# Design review: a minibinder on the Microvirga RNA polymerase alpha C-terminal domain

The surface covered here is mostly greasy. The binder lies across the oily faces of the target's helices and pairs with the edge of a short target strand, while acidic side chains sit around the rim. The target is an RNA polymerase alpha subunit C-terminal domain-containing protein from Microvirga, and the sequence shown may be one domain of it. The binder is a 94-residue minibinder.

Structures and outcomes alike are computed; none has been measured.

Target sequence: MDLVSPDMPFPIDRCSKRVANALLREFEGRVPTVAEVLAYRDNDWLGTPGVGRKALDEIKIIKTTLEPASVMTFRPKMSDAELLLHLNGLVQDMEAIIGKISQRDGSTSGSRGGA

Starting design: MSLAERFRRMNPREKVRAALEALRRAGYDLSELEGRPVLVFLDPERSKVSIFFADVRDRSYILVSIEPDGDGLRVTITVRDRRGRRREYREILR

In the starting model, the binder's helix 2 lies along the target's Leu84, Leu87 and Val91, with binder Arg17 forming a salt bridge to target Asp80. Binder strand 1 pairs through its backbone with target Met72 and Phe74, and its Leu39 and Phe41 reach the target's Ala35 and Leu38. Binder Phe52 covers target Ala35 and Glu36, and binder Arg59 bridges to target Glu26 and Glu28. This design is the first current lead.

## Trial 1: Leu39→Ala + Phe41→Trp

Bearing the Leu39→Ala + Phe41→Trp substitution, the binder is predicted to bind the target far less strongly, so the starting design stays the current lead. Both residues sit on strand 1. Leu39 fills in against target Ala35, Leu38, Ala39 and Val71, and Phe41 against target Pro6, Ala35 and Leu38. The model finds no dependable placement for the variant, so no new contacts can be read. Alanine probably leaves too little greasy surface at 39, though the pair cannot be separated.

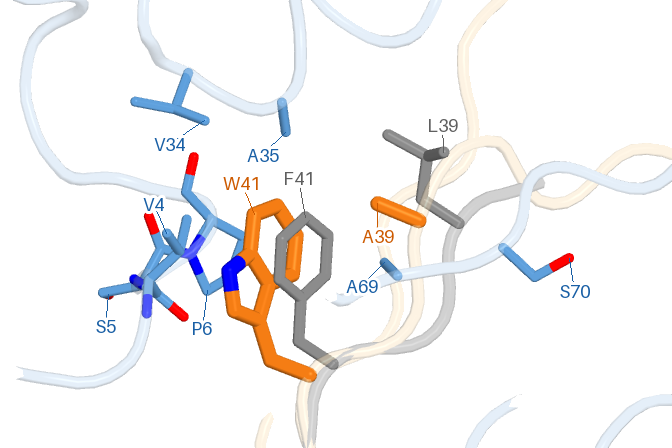
Close-up of Leu39→Ala and Phe41→Trp, old side chains gray, new ones orange and target residues blue, among them Pro6, Ala35 and Ala69. Here and below, any dashes link polar atoms that lie close in one sampled model; the text goes by what most predictions agree on, which may be fewer bonds.

## Trial 2: Ser50→Asn + Phe53→Val

Ser50→Asn + Phe53→Val is modelled as rendering the binder far less sticky toward the target, and the current lead is unchanged. Both positions are on strand 2. Asn50 still touches target Pro6, as Ser50 did. Phe53 had met target Phe74, whereas Val53 holds no lasting contact, and the binder docks differently. The smaller, non-aromatic valine may be a poor partner for Phe74, but the trial does not isolate it.

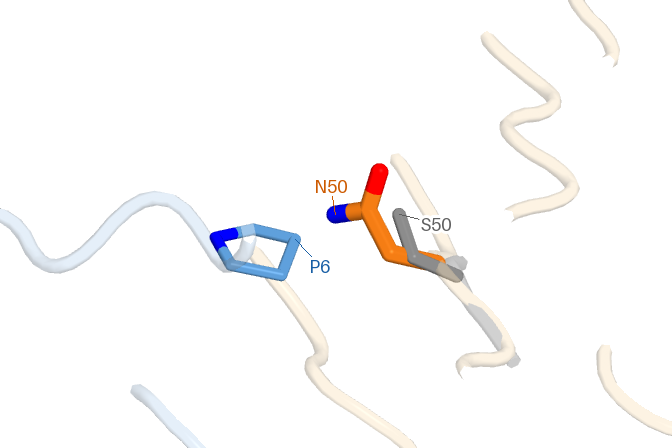
Close-up of Ser50→Asn beside the target's Pro6.

## Trial 3: Arg13→Lys + Glu34→Tyr

Curator note — with Arg13→Lys + Glu34→Tyr in place, the binder plausibly binds the target worse by prediction, and the current lead stands. Arg13, on helix 2, had lain against target Asp80 and Leu84; Lys13 only grazes target Leu90. Tyr34, in the loop before strand 1, swaps the target's Pro76 for Leu83 and Leu84. The whole pose differs, so the new tyrosine contacts come with a rearranged interface, and the loss cannot be pinned on either replacement.

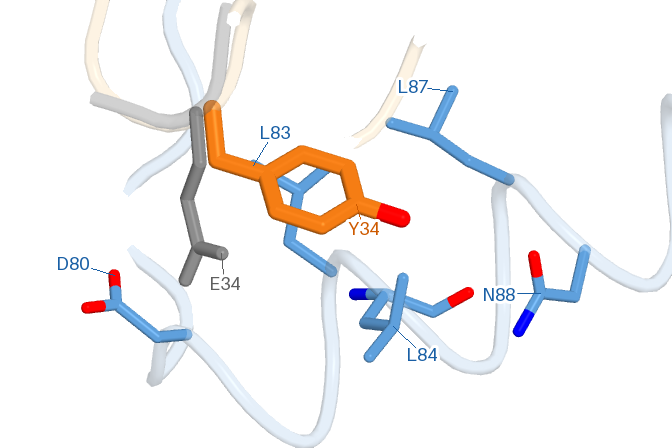
Close-up of Glu34→Tyr near the target's Asp80, Leu83, Leu84 and Leu87.

## Trial 4: Glu5→Pro + Leu39→Phe

Bearing the Glu5→Pro + Leu39→Phe substitution, the binder is expected to bind the target far less strongly, and the current lead is kept. Glu5 is on helix 1 and has no lasting target contact. Leu39 is the strand 1 residue set among target Ala35, Leu38, Ala39 and Val71. The variant gets no trustworthy pose. Proline tends to disrupt helices, so the damage may lie partly within the binder itself; the share owed to Phe39 is unknown.

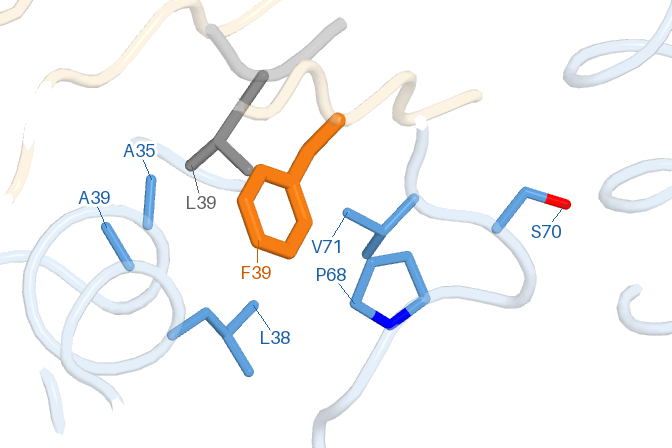
Close-up of Leu39→Phe among the target's Ala35, Leu38, Ala39 and Val71.

## Trial 5: Arg36→Ser + Arg59→Ile

In the prediction, Arg36→Ser + Arg59→Ile renders the binder far less sticky toward the target, leaving the current lead in place. Arg36, on strand 1, pairs with target Phe74 backbone to backbone. Arg59, on strand 3, forms salt bridges with target Glu26 and Glu28, hydrogen-bonds to the backbone of Glu26 and rests on Phe27. The model cannot settle the variant's position. Isoleucine carries no charge to answer the two glutamates, a likely but unisolated cause.

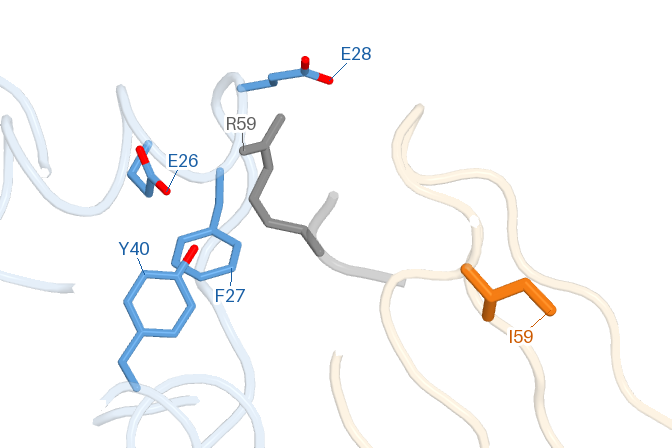
Close-up of Arg59→Ile near the target's Glu26, Phe27 and Glu28.

## Trial 6: Phe52→Tyr + Leu63→Ile

Curator note — with Phe52→Tyr + Leu63→Ile in place, the binder plausibly binds the target far worse, again by prediction, and the current lead holds. Phe52, on strand 2, covers target Ala35 and Glu36; Leu63, on strand 3, meets target Pro6. Both changes are small in size, yet the variant has no reliable pose. Tyrosine's added polar group may be unwelcome beside Ala35, but the contacts do not settle the matter.

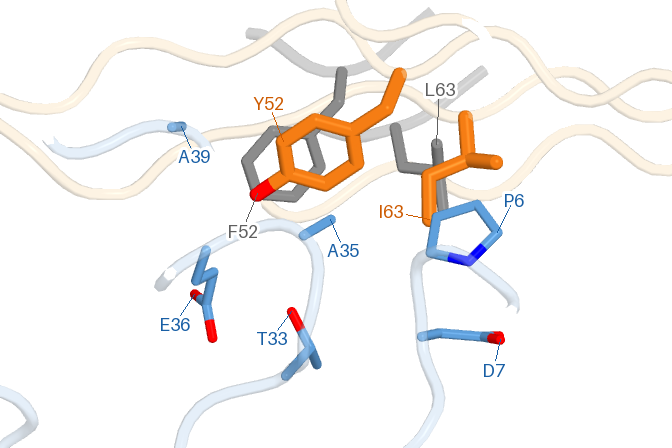
Close-up of Phe52→Tyr and Leu63→Ile near the target's Pro6, Ala35 and Glu36.

## Trial 7: Pro44→Phe + Phe52→Leu

Bearing the Pro44→Phe + Phe52→Leu substitution, the binder is predicted to bind the target far less strongly, and the current lead does not change. Pro44 sits in the loop after strand 1, against target Ile98. Phe52 again faces target Ala35 and Glu36. No firm placement emerges. Leucine keeps the greasy character at 52 but loses the aromatic ring, which may matter; Phe44 could equally be responsible.

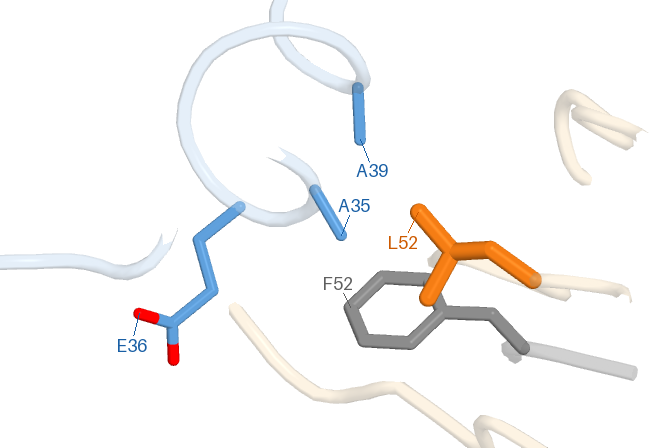
Close-up of Phe52→Leu near the target's Ala35, Glu36 and Ala39.

## Trial 8: Pro12→Lys + Ser31→Ile

Pro12→Lys + Ser31→Ile is computed to render the binder far less sticky toward the target, and the current lead remains. Pro12, on helix 2, sits against target Val91, while Ser31, in a loop, touches target Pro76. The model loses confidence in where the binder goes. A charged lysine is a doubtful match for greasy Val91, though Ile31 may contribute.

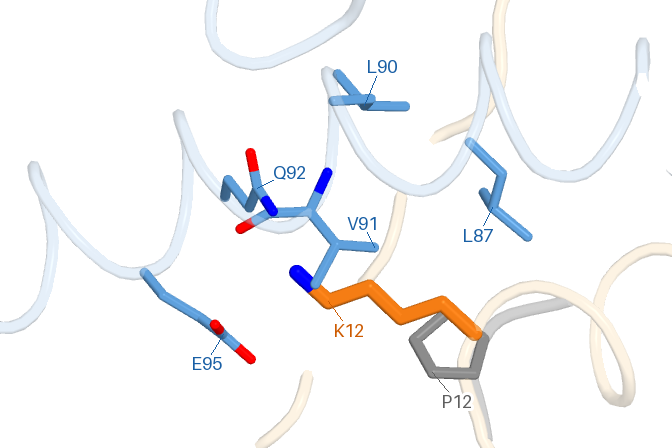
Close-up of Pro12→Lys near the target's Leu87, Leu90 and Val91.

## Trial 9: Pro12→Ile + Ser50→Thr

Curator note — with Pro12→Ile + Ser50→Thr in place, the binder plausibly binds the target far worse in the model's view, and the current lead is retained. Pro12 has the same Val91 contact as before, and Ser50, on strand 2, meets target Pro6. Isoleucine is greasy and threonine resembles serine, yet the pose is unreliable. The contacts do not explain this result.

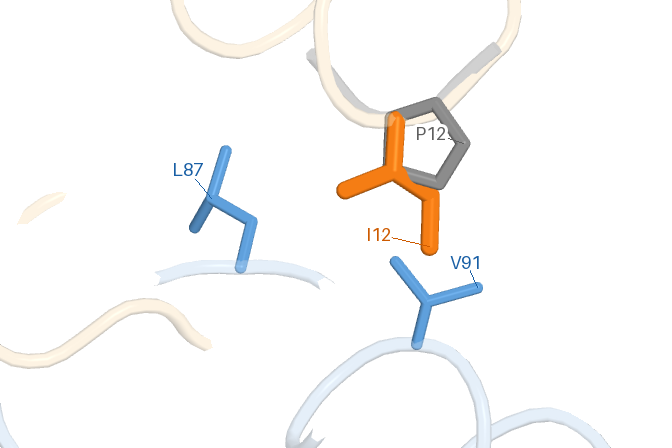
Close-up of Pro12→Ile beside the target's Leu87 and Val91.

## Trial 10: Gly35→Ala + Arg83→Glu

Bearing the Gly35→Ala + Arg83→Glu substitution, the binder is expected to bind the target far less strongly, so the current lead carries on. Gly35 begins strand 1 and shares a backbone hydrogen bond with target Phe74. That bond disappears, and Ala35 merely brushes target Lys77. Position 83, in a loop, has no steady target contact with either residue. As the pose shifts, binder Arg13 leaves target Leu84, Arg17 loses its salt bridge with Asp80, and Leu30 leaves Phe74. Even alanine's small side chain may be too much at 35, though the charge reversal at 83 is not ruled out.

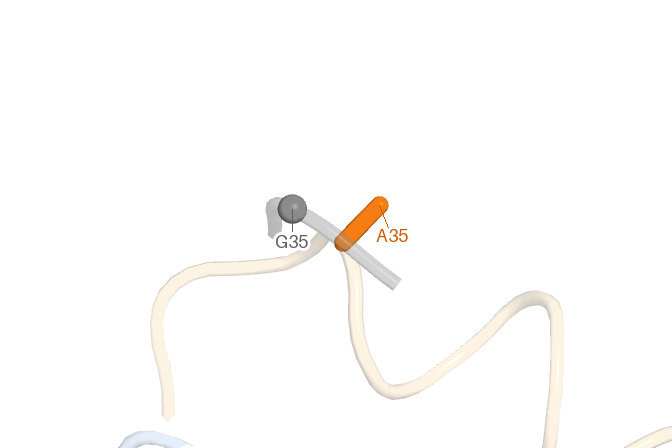
Close-up of Gly35→Ala, with no target residue near enough to be drawn.

## Trial 11: Arg36→Trp + Leu42→Asp

As modelled, Arg36→Trp + Leu42→Asp renders the binder far less sticky toward the target, and the current lead is untouched. Both are strand 1 residues: Arg36 pairs by backbone with target Phe74, and Leu42 rests on target Met94. The variant has no credible pose. Aspartate puts a negative charge where the target offers a greasy methionine, a plausible cause, although Trp36 came with it.

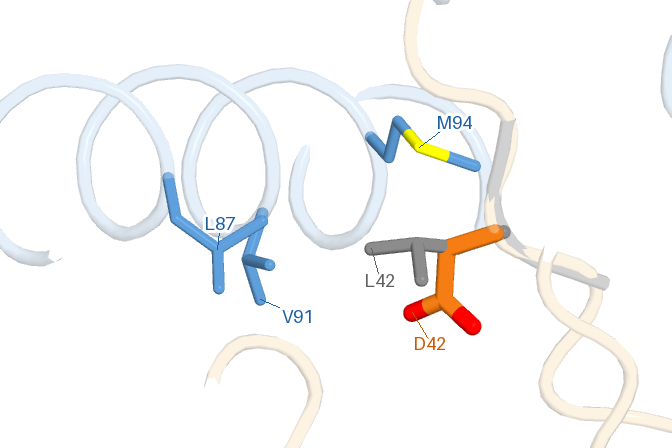
Close-up of Leu42→Asp near the target's Leu87, Val91 and Met94.

## Trial 12: Val16→Ile + Leu42→Val

Curator note — with Val16→Ile + Leu42→Val in place, the binder plausibly binds the target worse by prediction, and the current lead survives. Val16, on helix 2, had touched target Leu87, and Leu42 had touched target Met94. Neither replacement keeps a steady contact, and in the shifted pose binder Leu30 also lets go of target Phe74. All the side chains involved are greasy, so the loss may be one of size and fit rather than polarity.

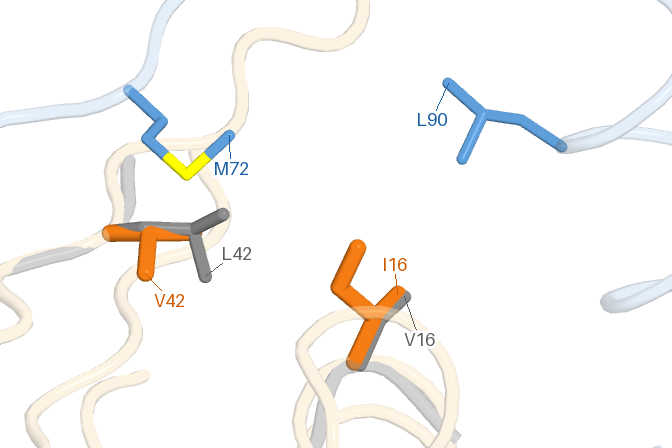
Close-up of Val16→Ile and Leu42→Val near the target's Met72 and Leu90.

## Trial 13: Leu30→Phe + Leu33→Tyr

Bearing the Leu30→Phe + Leu33→Tyr substitution, the binder is predicted to bind the target far less strongly, and the current lead stays put. Both leucines sit in the loop before strand 1 and rest on target Phe74. Two aromatic rings might look natural beside a phenylalanine, but the model gives no secure pose. Their greater bulk may be the difficulty; no contacts are available to confirm it.

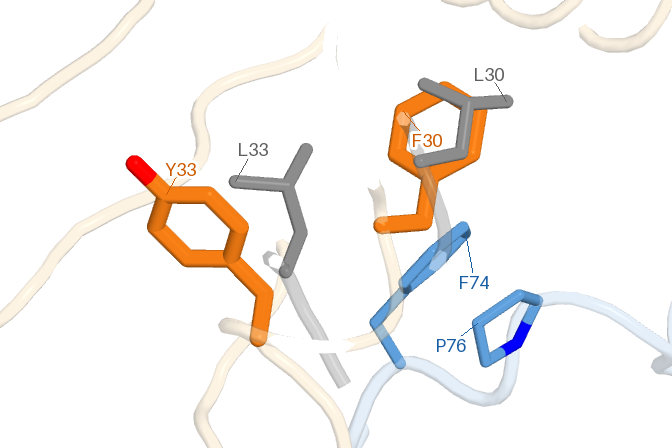
Close-up of Leu30→Phe and Leu33→Tyr near the target's Phe74 and Pro76.

## Trial 14: Val16→Leu + Phe41→Leu

Val16→Leu + Phe41→Leu is predicted to render the binder far less sticky toward the target, with the current lead unaltered. Val16 faces target Leu87 from helix 2, and Phe41 faces target Pro6, Ala35 and Leu38 from strand 1. The placement is again uncertain. Leucine at 41 gives up the aromatic ring and some greasy surface, which may count against it, but the change at 16 is not separated.

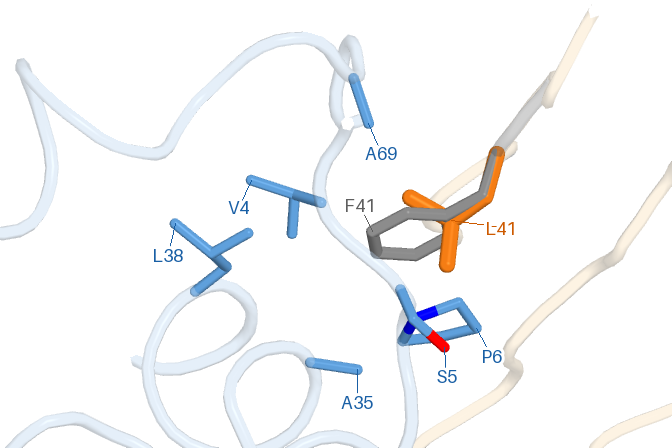
Close-up of Phe41→Leu near the target's Pro6, Ala35, Leu38 and Ala69.

## Trial 15: Phe41→Tyr + Phe52→Glu

Curator note — with Phe41→Tyr + Phe52→Glu in place, the binder plausibly binds the target far worse, as computed, and the current lead persists. Both phenylalanines adjoin target Ala35, with Phe41 also reaching Pro6 and Leu38, and Phe52 reaching Glu36. The variant lacks a dependable pose. Glu52 would bring a negative charge towards target Glu36, a likely source of repulsion, while the effect of Tyr41 remains unknown.

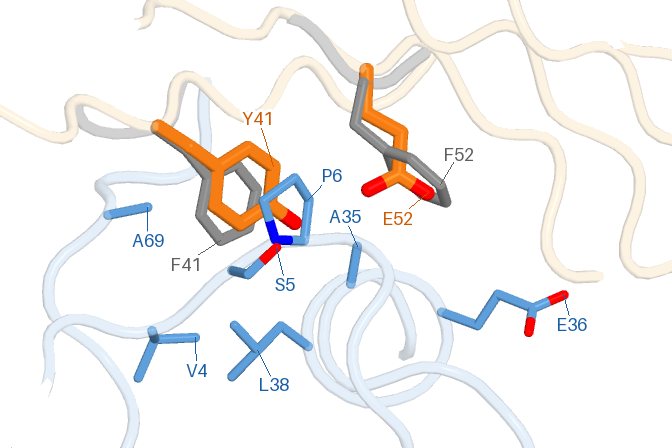
Close-up of Phe41→Tyr and Phe52→Glu near the target's Pro6, Ala35, Glu36 and Leu38.

## Trial 16: Arg13→Ala + Glu45→Val

Bearing the Arg13→Ala + Glu45→Val substitution, the binder is predicted to bind the target more strongly, and both replacements carry forward in a new current lead. On helix 2, Ala13 keeps target Asp80 and Leu84 and adds Leu83. In the loop after strand 1, Glu45 had no steady contact, while Val45 rests on target Ile98. Elsewhere, binder Arg17 hydrogen-bonds to the backbone of target Met78, Leu20 reaches Phe74, and Leu39 trades Ala35 and Val71 for Ala69. Greasy valine plausibly suits Ile98 better than charged glutamate, but the gain belongs to the pair.

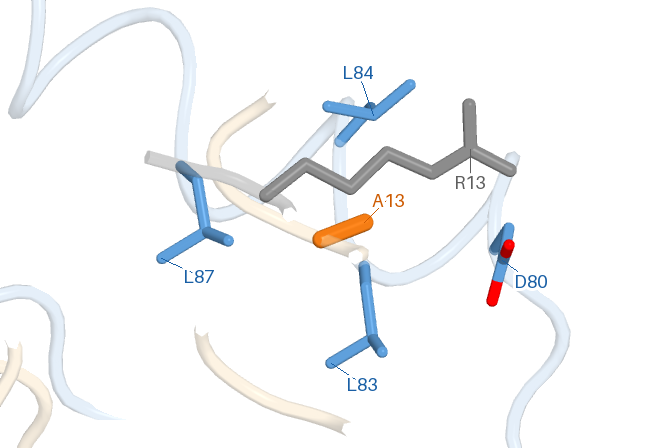
Close-up of Arg13→Ala near the target's Asp80, Leu83, Leu84 and Leu87.

## Trial 17: Leu39→Glu + Phe53→Met

By prediction, Leu39→Glu + Phe53→Met renders the binder far less sticky toward the target than the current lead, which stays. Glu39 exchanges target Leu38, Ala39 and Ala69 for Pro68 and Val71, and Met53 loses target Phe74. In the shifted pose, binder Val38 leaves Met72 and Phe41 leaves Ala35 and Ala69. New contacts, including a salt bridge from binder Lys48 to target Asp7, do not make up for this in the prediction. A charge at 39 is probably ill suited to such greasy surroundings.

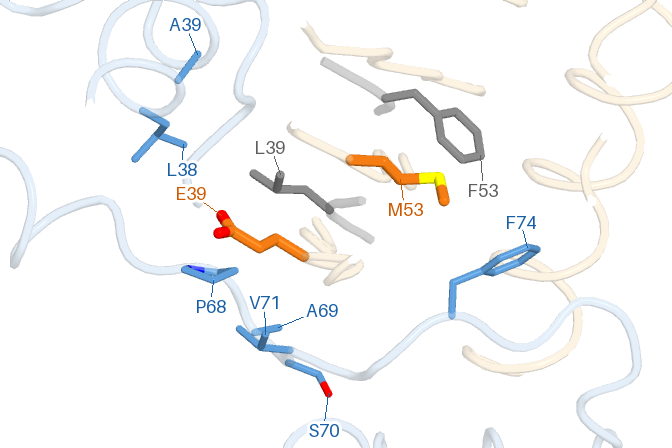
Close-up of Leu39→Glu and Phe53→Met near the target's Leu38, Ala39, Ala69 and Phe74.

## Trial 18: Pro12→Trp + Asp43→Leu

Curator note — with Pro12→Trp + Asp43→Leu in place, the binder plausibly binds the target far worse by prediction, and the current lead remains. Pro12 now touches target Leu84, Leu87 and Val91; Trp12 keeps only Val91. At the end of strand 1, Asp43 lightly meets target Leu3, and Leu43 moves onto Asp2. Binder Val45 gains contacts with target Met1 and Asp2, including a hydrogen bond from its own backbone to Asp2, but Leu39, Val40 and Phe41 lose Ala69, Leu87 and Glu67 respectively. Tryptophan's bulk may disturb the helix contact, though Leu43 may share the blame.

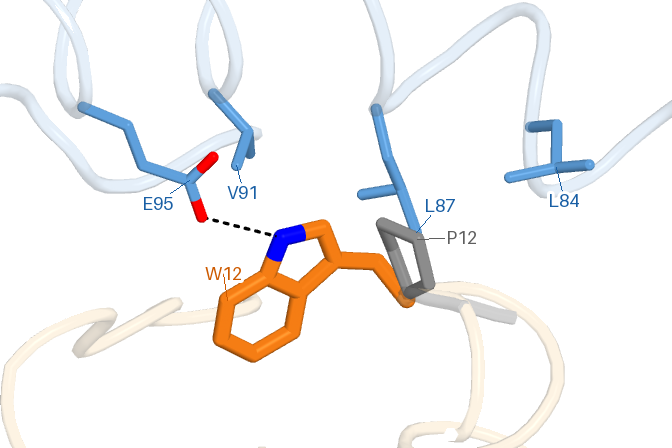
Close-up of Pro12→Trp near the target's Leu84, Leu87 and Val91.

## Trial 19: Asp43→Asn + Ser60→Ala

Bearing the Asp43→Asn + Ser60→Ala substitution, the binder is expected to bind the target more strongly, and both replacements join the current lead. Asn43 keeps a light touch on target Leu3 and adds one on Glu67. Position 60, on strand 3, has no steady target contact before or after. Removing a negative charge near acidic Glu67 may help, but these slender contacts do not fully explain the gain, and Ala60 cannot be excluded.

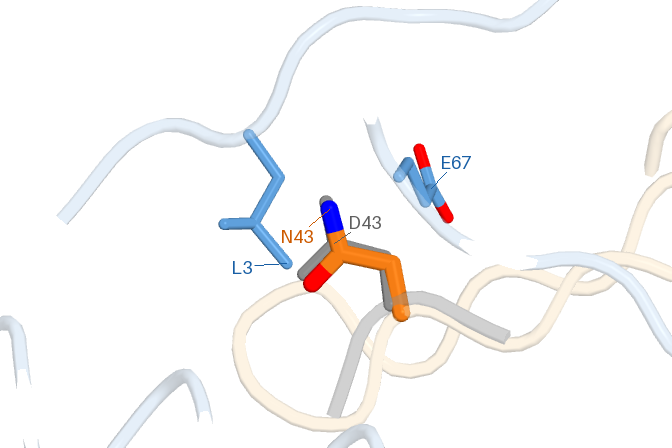
Close-up of Asp43→Asn near the target's Leu3 and Glu67.

## The resulting design

The overall best is the starting design with Arg13→Ala, Glu45→Val, Asp43→Asn and Ser60→Ala. It is predicted to bind far better than the start, with a confident modelled interface.

Final design: MSLAERFRRMNPAEKVRAALEALRRAGYDLSELEGRPVLVFLNPVRSKVSIFFADVRDRAYILVSIEPDGDGLRVTITVRDRRGRRREYREILR

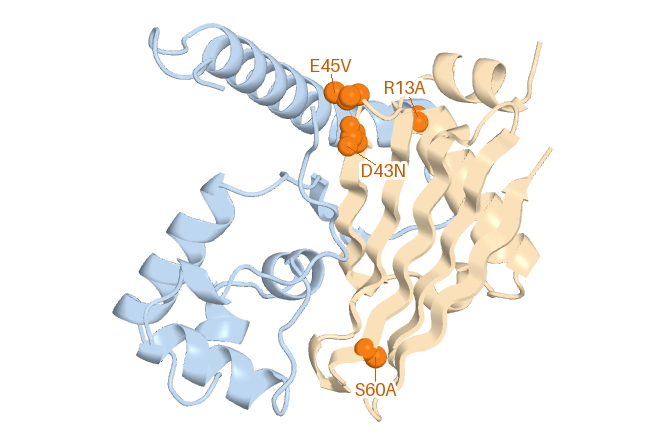
The whole final complex, target pale blue and binder pale orange, with the side chains that differ from the start as orange spheres.

## What this target wants from a binder

The predictions favor a greasy core on binder strands 1 and 2. Leu39 serves the target's Leu38, Ala39, Ala69 and Val71; alanine, phenylalanine and glutamate there all came with large predicted losses. Phe41 and Phe52 flank target Ala35, and every replacement tried at either also fared far worse. Phe53 appears to want its ring against target Phe74. Because these edits came in pairs, each lesson is strong as a pattern but unproven for any single residue.

On helix 2, the predictions favor keeping Pro12 and Val16 and placing a small alanine at 13, beside Asp80 and Leu84. Leu30 and Leu33 look best left as leucines against Phe74, Gly35 as glycine in the strand pairing, and Leu42 as leucine near the target's last helix. Valine at 45 suits greasy Ile98.

Charge belongs at the rim. Arg17 answers target Asp80 and Arg59 answers Glu26 and Glu28, while neutral, polar asparagine at 43 seems to suit the acidic neighborhood. The predictions speak against charge in the greasy core, and against added bulk at Pro12 or in the loop before strand 1. Binder Arg80, close to the target's like-charged Arg30, was never varied and remains an open question.